User: A glutamate on one of the target's helices meets several residues of this nanobody at once. The target is a bacterial thioesterase, and these are the sequences.

Target: MQKIFFDLEIYSYQIDFIGHVNNAVYINWMEIGRTKLLEAVGMPTHEIFKQGFAPVLIQTSITYKSPLYLGERVQVESWLSELRNASATLQFRFYNPKKALAAEGVQKGLFVDTQTMRPKRLTPEERALFNSYLDQSV

Starting nanobody: QVQLVESGGGLVQAEGSLRLSCLVSGDVSSIYAMGWYRQAPGKQREFVARIFSSGRIYYADSVRGRFTISKDNSKKTLYLQMGSLQPEDTAVYYCRLVSKLSYWGQGTQVTVSS

Backbone model:
Amino acid sequence: MQKIFFDLEIYSYQIDFIGHVNNAVYINWMEIGRTKLLEAVGMPTHEIFKQGFAPVLIQTSITYKSPLYLGERVQVESWLSELRNASATLQFRFYNPKKALAAEGVQKGLFVDTQTMRPKRLTPEERALFNSYLDQSV
Amino acid sequence: QVQLVESGGGLVQAEGSLRLSCLVSGDVSSIYAMGWYRQAPGKQREFVARIFSSGRIYYADSVRGRFTISKDNSKKTLYLQMGSLQPEDTAVYYCRLVSKLSYWGQGTQVTVSS
């Protein structure tokens, strides 16, 4: 199983007044991860939107374990824990420079037909595009 | 062991044409899709074209009408016919095969001069 890995820099505008990365910044970081996953599988959002379907989020869960600070780099890993006919569950882990788990996130997404806004079922062939990033140990 | 080897890249003038080939070697069962991706220097790898085992074909908007994907199952070869090439098509082009795993070629350079 492959994972998406990327590094993030922390900028001053992301810091709250007590010196920690603001809790909402992690949502933006998860969007970066989703974008990278979709590009890696050949389903970039701007292309699939023109084909008449789009990913939408239906749930986000974040657990904050330790703060992140200005001047640190964040290491992110992401993968799929579940893939269904129209939906997927993404996992995110955020590591500080000492490789300690600073936060973890879970997002559930759904593909929708952009004209009807109803769920768009992926074909078996379309689902196979994600196979390398799917944790099949469950 | 599955290997993908791209060929057919090179230097071409704008409005020119090239045909890329991707030879599949090794034993591969249950192929779901094959496709082409490209990566320009300093850019992320982007989708170009895909052909599913069902025969359905998809193109990125930037290449639709100019590029044609095809395959020859008897020769185990995927093709990309590239026409009306422009400088923005300059990139390393990668072949992808999707089965239970994804396999990638090492890429072939395409350079379009103005």
């Amino acid at each position: 199983m492959q994972k998406i890995f990327f590094d993030l820099e922390i900028y001053s505008y992301q810091i709250d007044f007590i010196g920690h990365v603001n809790n909402a910044v992690y949502i933006n970081w998860m969007e970066i991860g989703r974008t990278k996953l979709l590009e890696a599988v050949g389903m970039p959002t701007h292309e699939i939107f023109k084909q008449g379907f789009a990913p939408v989020l239906i749930q986000t869960s974040i657990t904050y374990k330790s703060p992140l600070y200005l001047g640190e780099r964040v290491q992110v890993e992401s993968w799929l824990s579940e893939l269904r006919n129209a939906s997927a569950t993404l996992q995110f882990r955020f590591y500080n420079p000492k490789k300690a788990l600073a936060a973890e996130g879970v997002q559930k997404g759904l593909f929708v037909d952009t004209q009807t806004m109803r769920p768009k079922r992926l074909t078996p062939e379309e689902r196979a595009l994600f196979n390398s990033y799917l944790d099949q140990s469950v | 062991q599955v290997q993908l080897v791209e060929s057919g890249g090179g230097l071409v003038q704008a409005e020119g044409s090239l045909r890329l080939s991707c030879l599949v070697s090794g034993d591969v069962s249950s192929i779901y899709a094959m496709g082409w991706y490209r990566q320009a220097p300093g850019k992320q790898r982007e989708f170009v074209a895909r052909i599913f085992s069902s025969g359905r074909i998809y193109y990125a908007d930037s290449v639709r009408g100019r590029f044609t994907i095809s395959k020859d199952n008897s020769k185990k070869t995927l093709y990309l016919q590239m026409g009306s090439l422009q400088p923005e098509d300059t990139a390393v082009y990668y072949c992808r095969l999707v089965s239970k795993l994804s396999y990638w070629g090492q890429g072939t350079q395409v350079t379009v001069s103005s």

How do they fit together?

Reply: That glutamate is Glu125. The binder's CDR loops cover its helical stretch, while framework residues reach the target's loop around Gly42. Numbering runs sequentially along each chain, with no antibody scheme. Every structure and outcome here comes from computer prediction, not from measurement. Each mutant is compared with the template, the best design so far.

User: What does Phe52→Ile + Arg56→Gln do? In CDR2, Phe52 rests against the target's Glu125, Glu126 and Leu129, and Arg56 forms a salt bridge with Glu126.

Reply: Predicted binding is greatly reduced, and the mutant has no reliable placement. Losing the ring, the charge or both could be responsible.

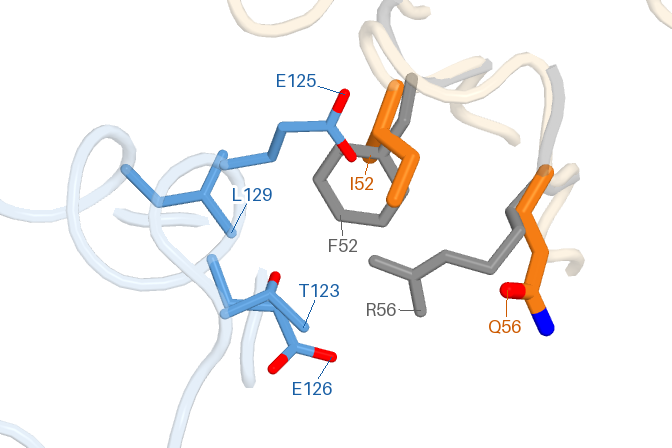
Phe52→Ile + Arg56→Gln laid onto the template's pose near Glu125, Glu126 and Leu129, with old side chains gray, new ones orange and target residues blue. Throughout, dashed lines are the polar contacts of just the one model drawn; a bond that most other predictions lack is treated as absent in the text.

User: And Arg50→Lys? This CDR2 arginine hydrogen-bonds to the backbone of the target's Gly42 and touches Leu129.

Reply: Predicted binding is sharply reduced, with no convincing pose. Lysine keeps the charge, so arginine's reach and flat, hydrogen-bonding tip probably matter.

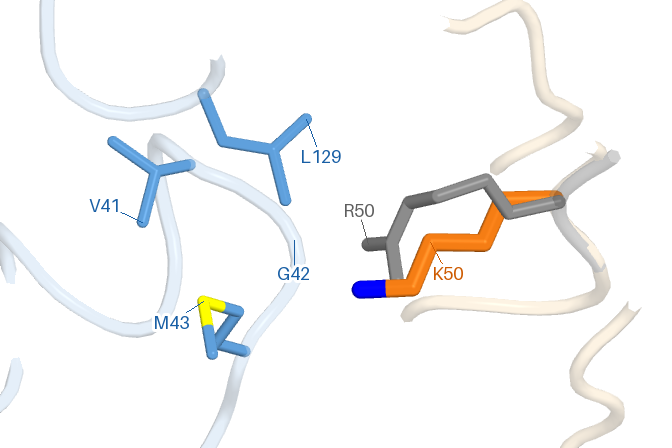
Arg50→Lys beside the target's Val41, Gly42 and Leu129.

User: Ser30 in CDR1 has no lasting contact with the target. What about Ser30→Lys?

Reply: Predicted binding is improved, and this becomes the template. Lys30 makes no lasting contact either, but the binder's Lys100 gains a backbone hydrogen bond to the target's Asn131. The benefit seems indirect.

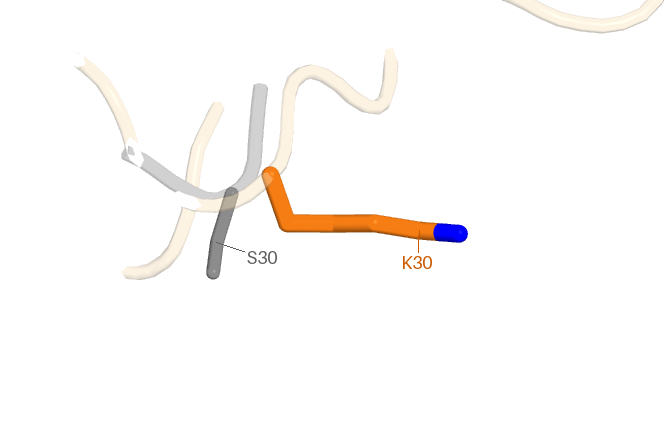
Ser30→Lys, with no target residue close enough to draw.

User: Tyr32, also in CDR1, lies against the target's Pro124, Glu125 and Ala128. How does Tyr32→Asp fare?

Reply: No dependable pose emerges, and predicted binding is heavily reduced. Aspartate is probably too short and polar to cover this patch, and its charge may repel Glu125.

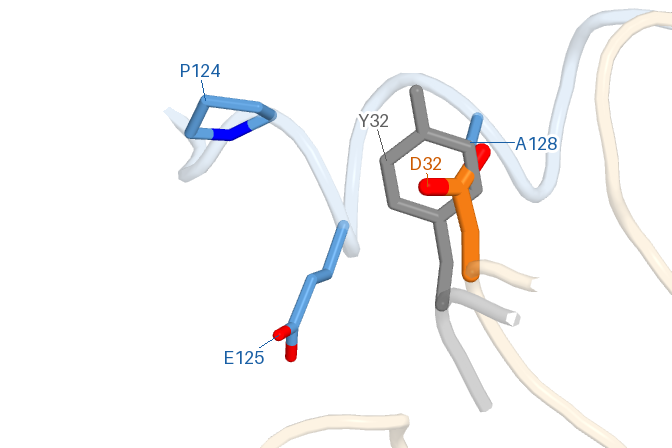
Tyr32→Asp near the target's Pro124, Glu125 and Ala128.

User: What about Arg56→Pro + Arg96→Lys? Arg56 pairs with Glu126, and Arg96 in CDR3 hydrogen-bonds to the target's backbone at Val41 and Leu129.

Reply: Predicted binding is improved, so both swaps join the template. Pro56 has no lasting contact, and Lys96 only grazes Ala40, Val41 and Leu129. The binder's Tyr37 gains a hydrogen bond to Gly42's backbone, while Ser53 loses one to Glu125. Neither swap can be credited alone, but the Glu126 salt bridge appears dispensable.

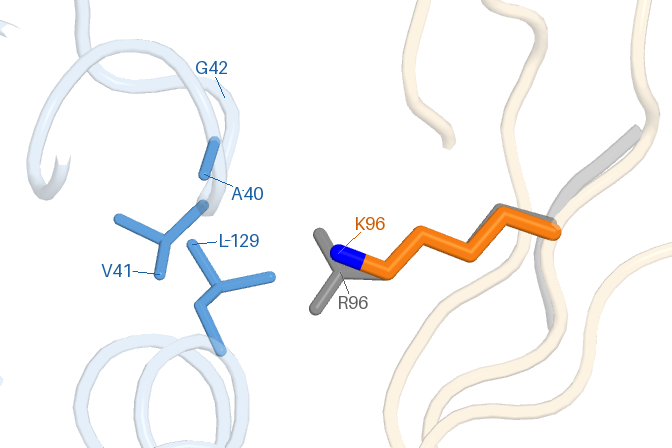
The Arg96→Lys swap beside the target's Ala40, Val41, Gly42 and Leu129.

User: Tyr32 now touches Glu125 and Ala128. What happens with Tyr32→Met?

Reply: Predicted binding is essentially unchanged, and the template keeps tyrosine. Methionine covers both residues plus Pro124, suggesting that a sizeable, uncharged side chain serves here even without a ring.

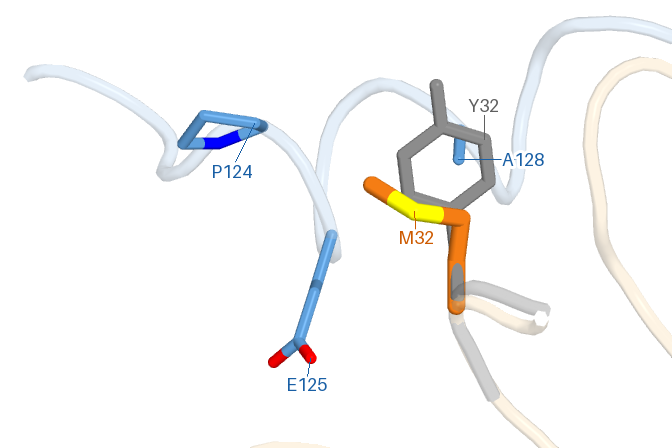
Tyr32→Met by the target's Pro124, Glu125 and Ala128.

User: Ser54 in CDR2 hydrogen-bonds to Glu125 through both backbone and side chain. What of Ser54→Lys?

Reply: That leaves predicted binding reduced. Lysine leans on Glu125 and forms a salt bridge, but both hydrogen bonds go, along with one from Ser53's backbone. The binder's Tyr37 gains a bond to Val41's backbone, and its Arg64 approaches the target's like-charged Lys50. A close set of hydrogen bonds seems to suit Glu125 better than a flexible charge.

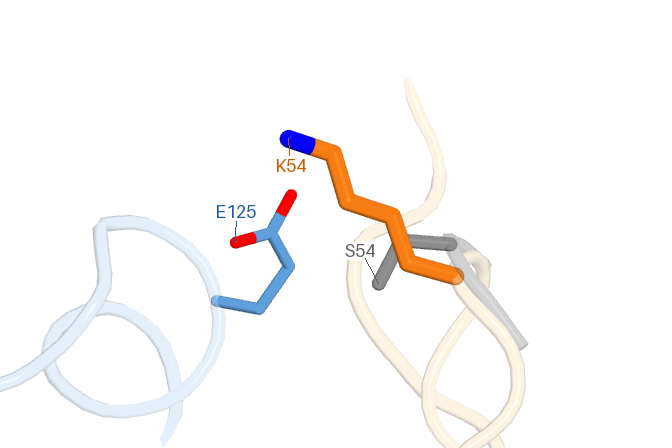
Ser54→Lys next to the target's Glu125.

User: Ser102 in CDR3 makes backbone and side-chain hydrogen bonds with the target's Ser132. How about Ser102→Ile?

Reply: Predicted binding is reduced. Isoleucine touches Asn131 and Ser132 without either bond, and Tyr37 stops packing against Gly42. Nonpolar contact is apparently a poor substitute at this polar spot.

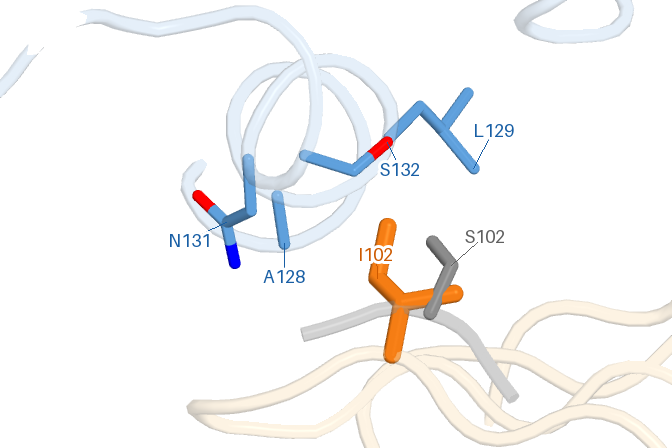
Ser102→Ile near the target's Ala128, Asn131 and Ser132.

User: And Lys100→Gly, where the CDR3 backbone bonds to Asn131?

Reply: The mutant's predicted binding is reduced, and glycine scarcely reaches Asn131. Although the bond comes from the backbone, glycine's flexibility may let the loop drift out of position.

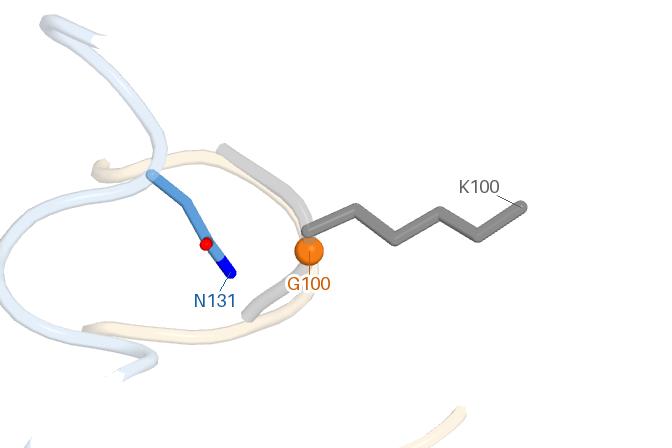
Lys100→Gly beside the target's Asn131.

User: What does Ser54→Phe do at the serine that bonds twice to Glu125?

Reply: Predicted binding is greatly reduced, with no trustworthy pose. The ring probably crowds the turn, and it offers Glu125 neither serine's hydroxyl nor lysine's compensating charge.

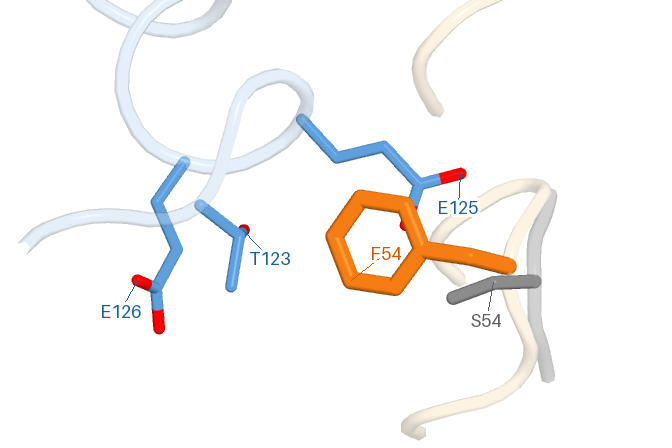
Ser54→Phe laid onto the template's pose near the target's Thr123, Glu125 and Glu126.

User: How about Arg50→Ser, replacing the side chain that spans Gly42 and Leu129?

Reply: The mutant finds no settled placement, and predicted binding is severely reduced. Serine can hydrogen-bond but is presumably too short to bridge the target's loop and helix.

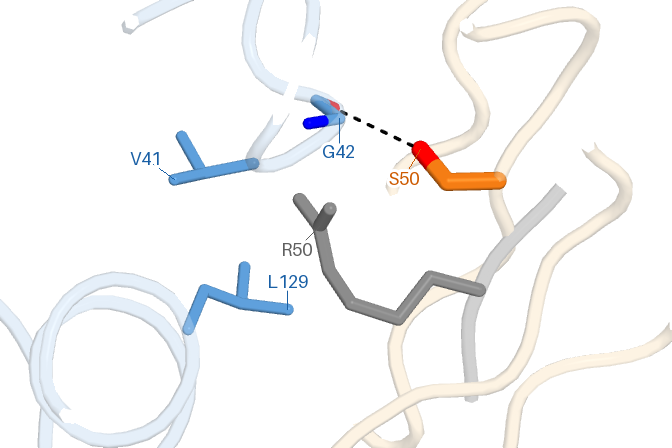
Arg50→Ser near the target's Val41, Gly42 and Leu129.

User: Ser102 still has its two bonds to Ser132. What happens with Ser102→Leu?

Reply: Predicted binding is strongly reduced. Leucine merely rests on Ser132, and the binder's Ser99 loses its backbone bond to Asn131. As with isoleucine, nonpolar bulk seems to disrupt CDR3's hydrogen bonding.

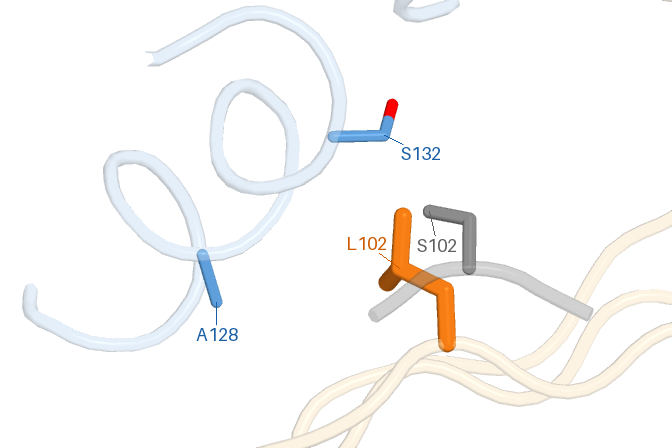
Ser102→Leu by the target's Ala128 and Ser132.

User: And Phe52→Asn, at the ring covering Glu125, Glu126 and Leu129?

Reply: Here predicted binding is greatly reduced. Asparagine reaches only Glu125. Tyr32 picks up Pro124, but Tyr37's packing on Gly42 and Ser99's bond to Asn131 disappear. The broad ring likely helps seat the whole binder.

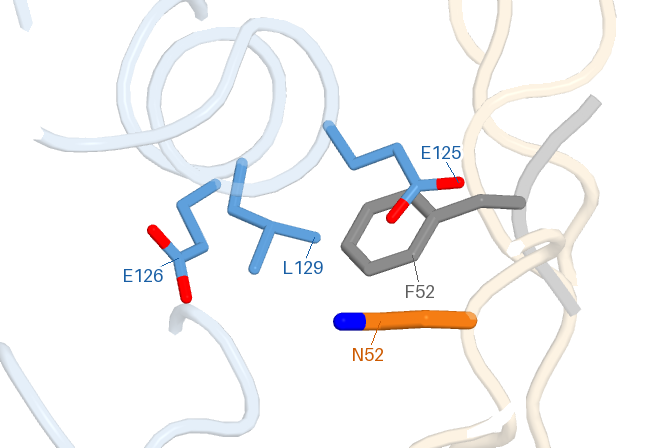
Phe52→Asn near the target's Glu125, Glu126 and Leu129.

User: What about Phe52→Ser, against those same three residues?

Reply: Predicted binding is drastically reduced, and no credible pose remains. Serine probably leaves Leu129 and the glutamates' carbon stems uncovered.

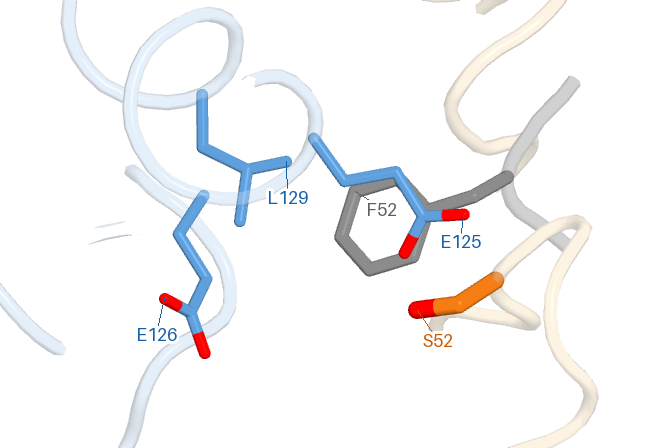
Phe52→Ser near the target's Glu125, Glu126 and Leu129.

User: How does Arg50→Trp fare between Gly42 and Leu129?

Reply: It yields no reliable pose, with predicted binding greatly reduced. Bulk alone seems insufficient, since a rigid ring is unlikely to reproduce arginine's reach to the Gly42 backbone.

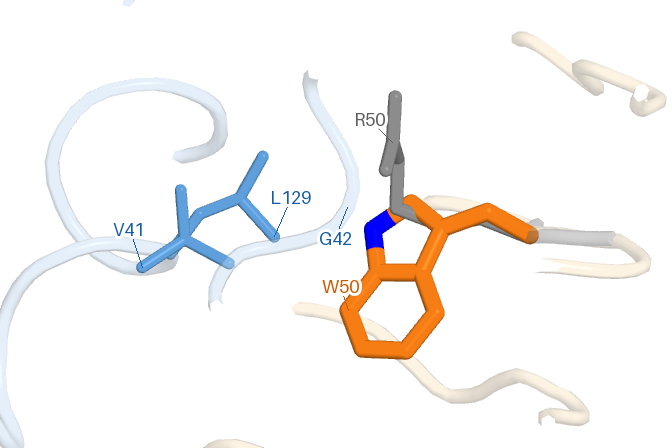
Arg50→Trp laid onto the template's pose near the target's Val41, Gly42 and Leu129.

User: Ile57 in CDR2 has no persistent target contact. What does Ile57→Thr do?

Reply: Predicted binding is improved, making this the template. Thr57 has no persistent contact either, but the binder's Arg50 gains a hydrogen bond to Gln51, Tyr32 reaches Pro124 and Asp61 packs against Glu47. Arg64 loses a salt bridge to Glu47, and Val98 leaves Leu129. The swap may subtly reposition the binder, though the contacts don't show how.

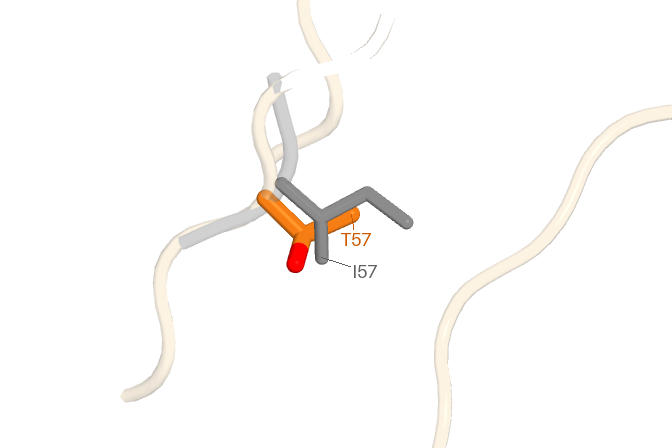
Ile57→Thr, with no target residue close enough to draw.

User: Its neighbor Tyr58 lies against the target's Gln51. What about Tyr58→Phe?

Reply: Predicted binding is reduced. Phenylalanine touches Gly42, Glu47 and Ile48 as well as Gln51, and the Arg64 salt bridge and Val98's contact with Leu129 return. However, Arg50 loses its bond to Gln51, and Tyr37 its packing on Gly42. Without the hydroxyl, the ring may settle differently and disturb those contacts.

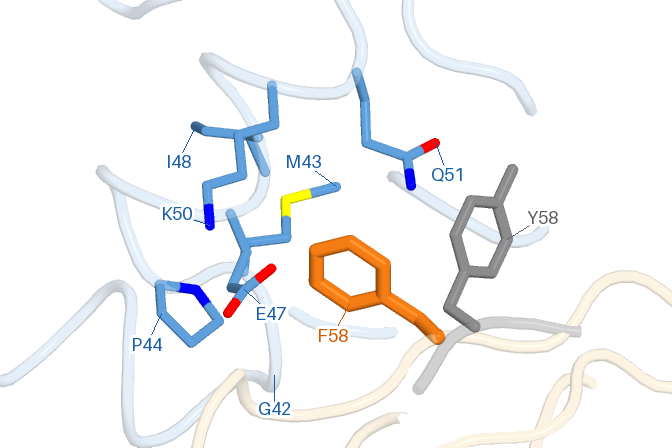
Tyr58→Phe among the target's Gly42, Glu47, Ile48 and Gln51.

User: Which design comes out best overall?

Reply: The one carrying Ser30→Lys + Arg56→Pro + Ile57→Thr + Arg96→Lys. Its predicted binding is greatly improved over the start, though the modelled interface is only moderately certain.

Final nanobody: QVQLVESGGGLVQAEGSLRLSCLVSGDVSKIYAMGWYRQAPGKQREFVARIFSSGPTYYADSVRGRFTISKDNSKKTLYLQMGSLQPEDTAVYYCKLVSKLSYWGQGTQVTVSS

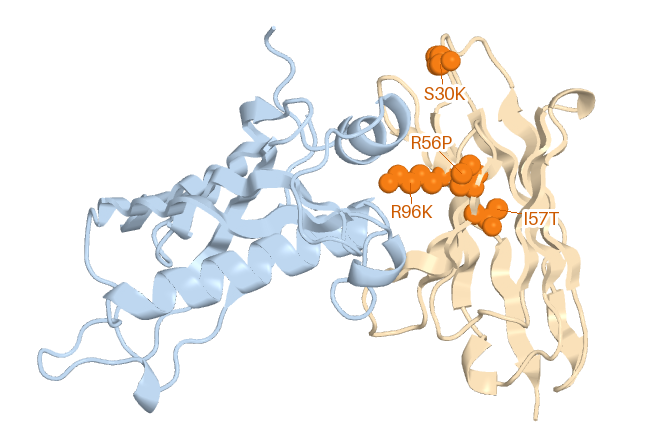
The final complex, with the target pale blue, the binder pale orange and side chains that differ from the start as orange spheres.

User: So what does this target want from a binder?

Reply: The predictions favor arginine at binder position 50, linking the target's Gly42, Gln51 and Leu129, and phenylalanine at 52, covering Glu125, Glu126 and Leu129. They favor small, hydrogen-bonding serines at 54 and 102, facing Glu125 and Ser132. Position 32 takes tyrosine or methionine, 58 prefers tyrosine to phenylalanine, and 100 prefers lysine to glycine. The framework's Tyr37, Phe47 and Asp61 also meet the target but are untested.

The predictions argue against replacing Arg50, putting small polar residues at 52, placing an acid at 32 or adding bulk at 54 and 102. They favor keeping these central contacts and exploring peripheral positions such as 30 and 57, where a swap can help without touching the target.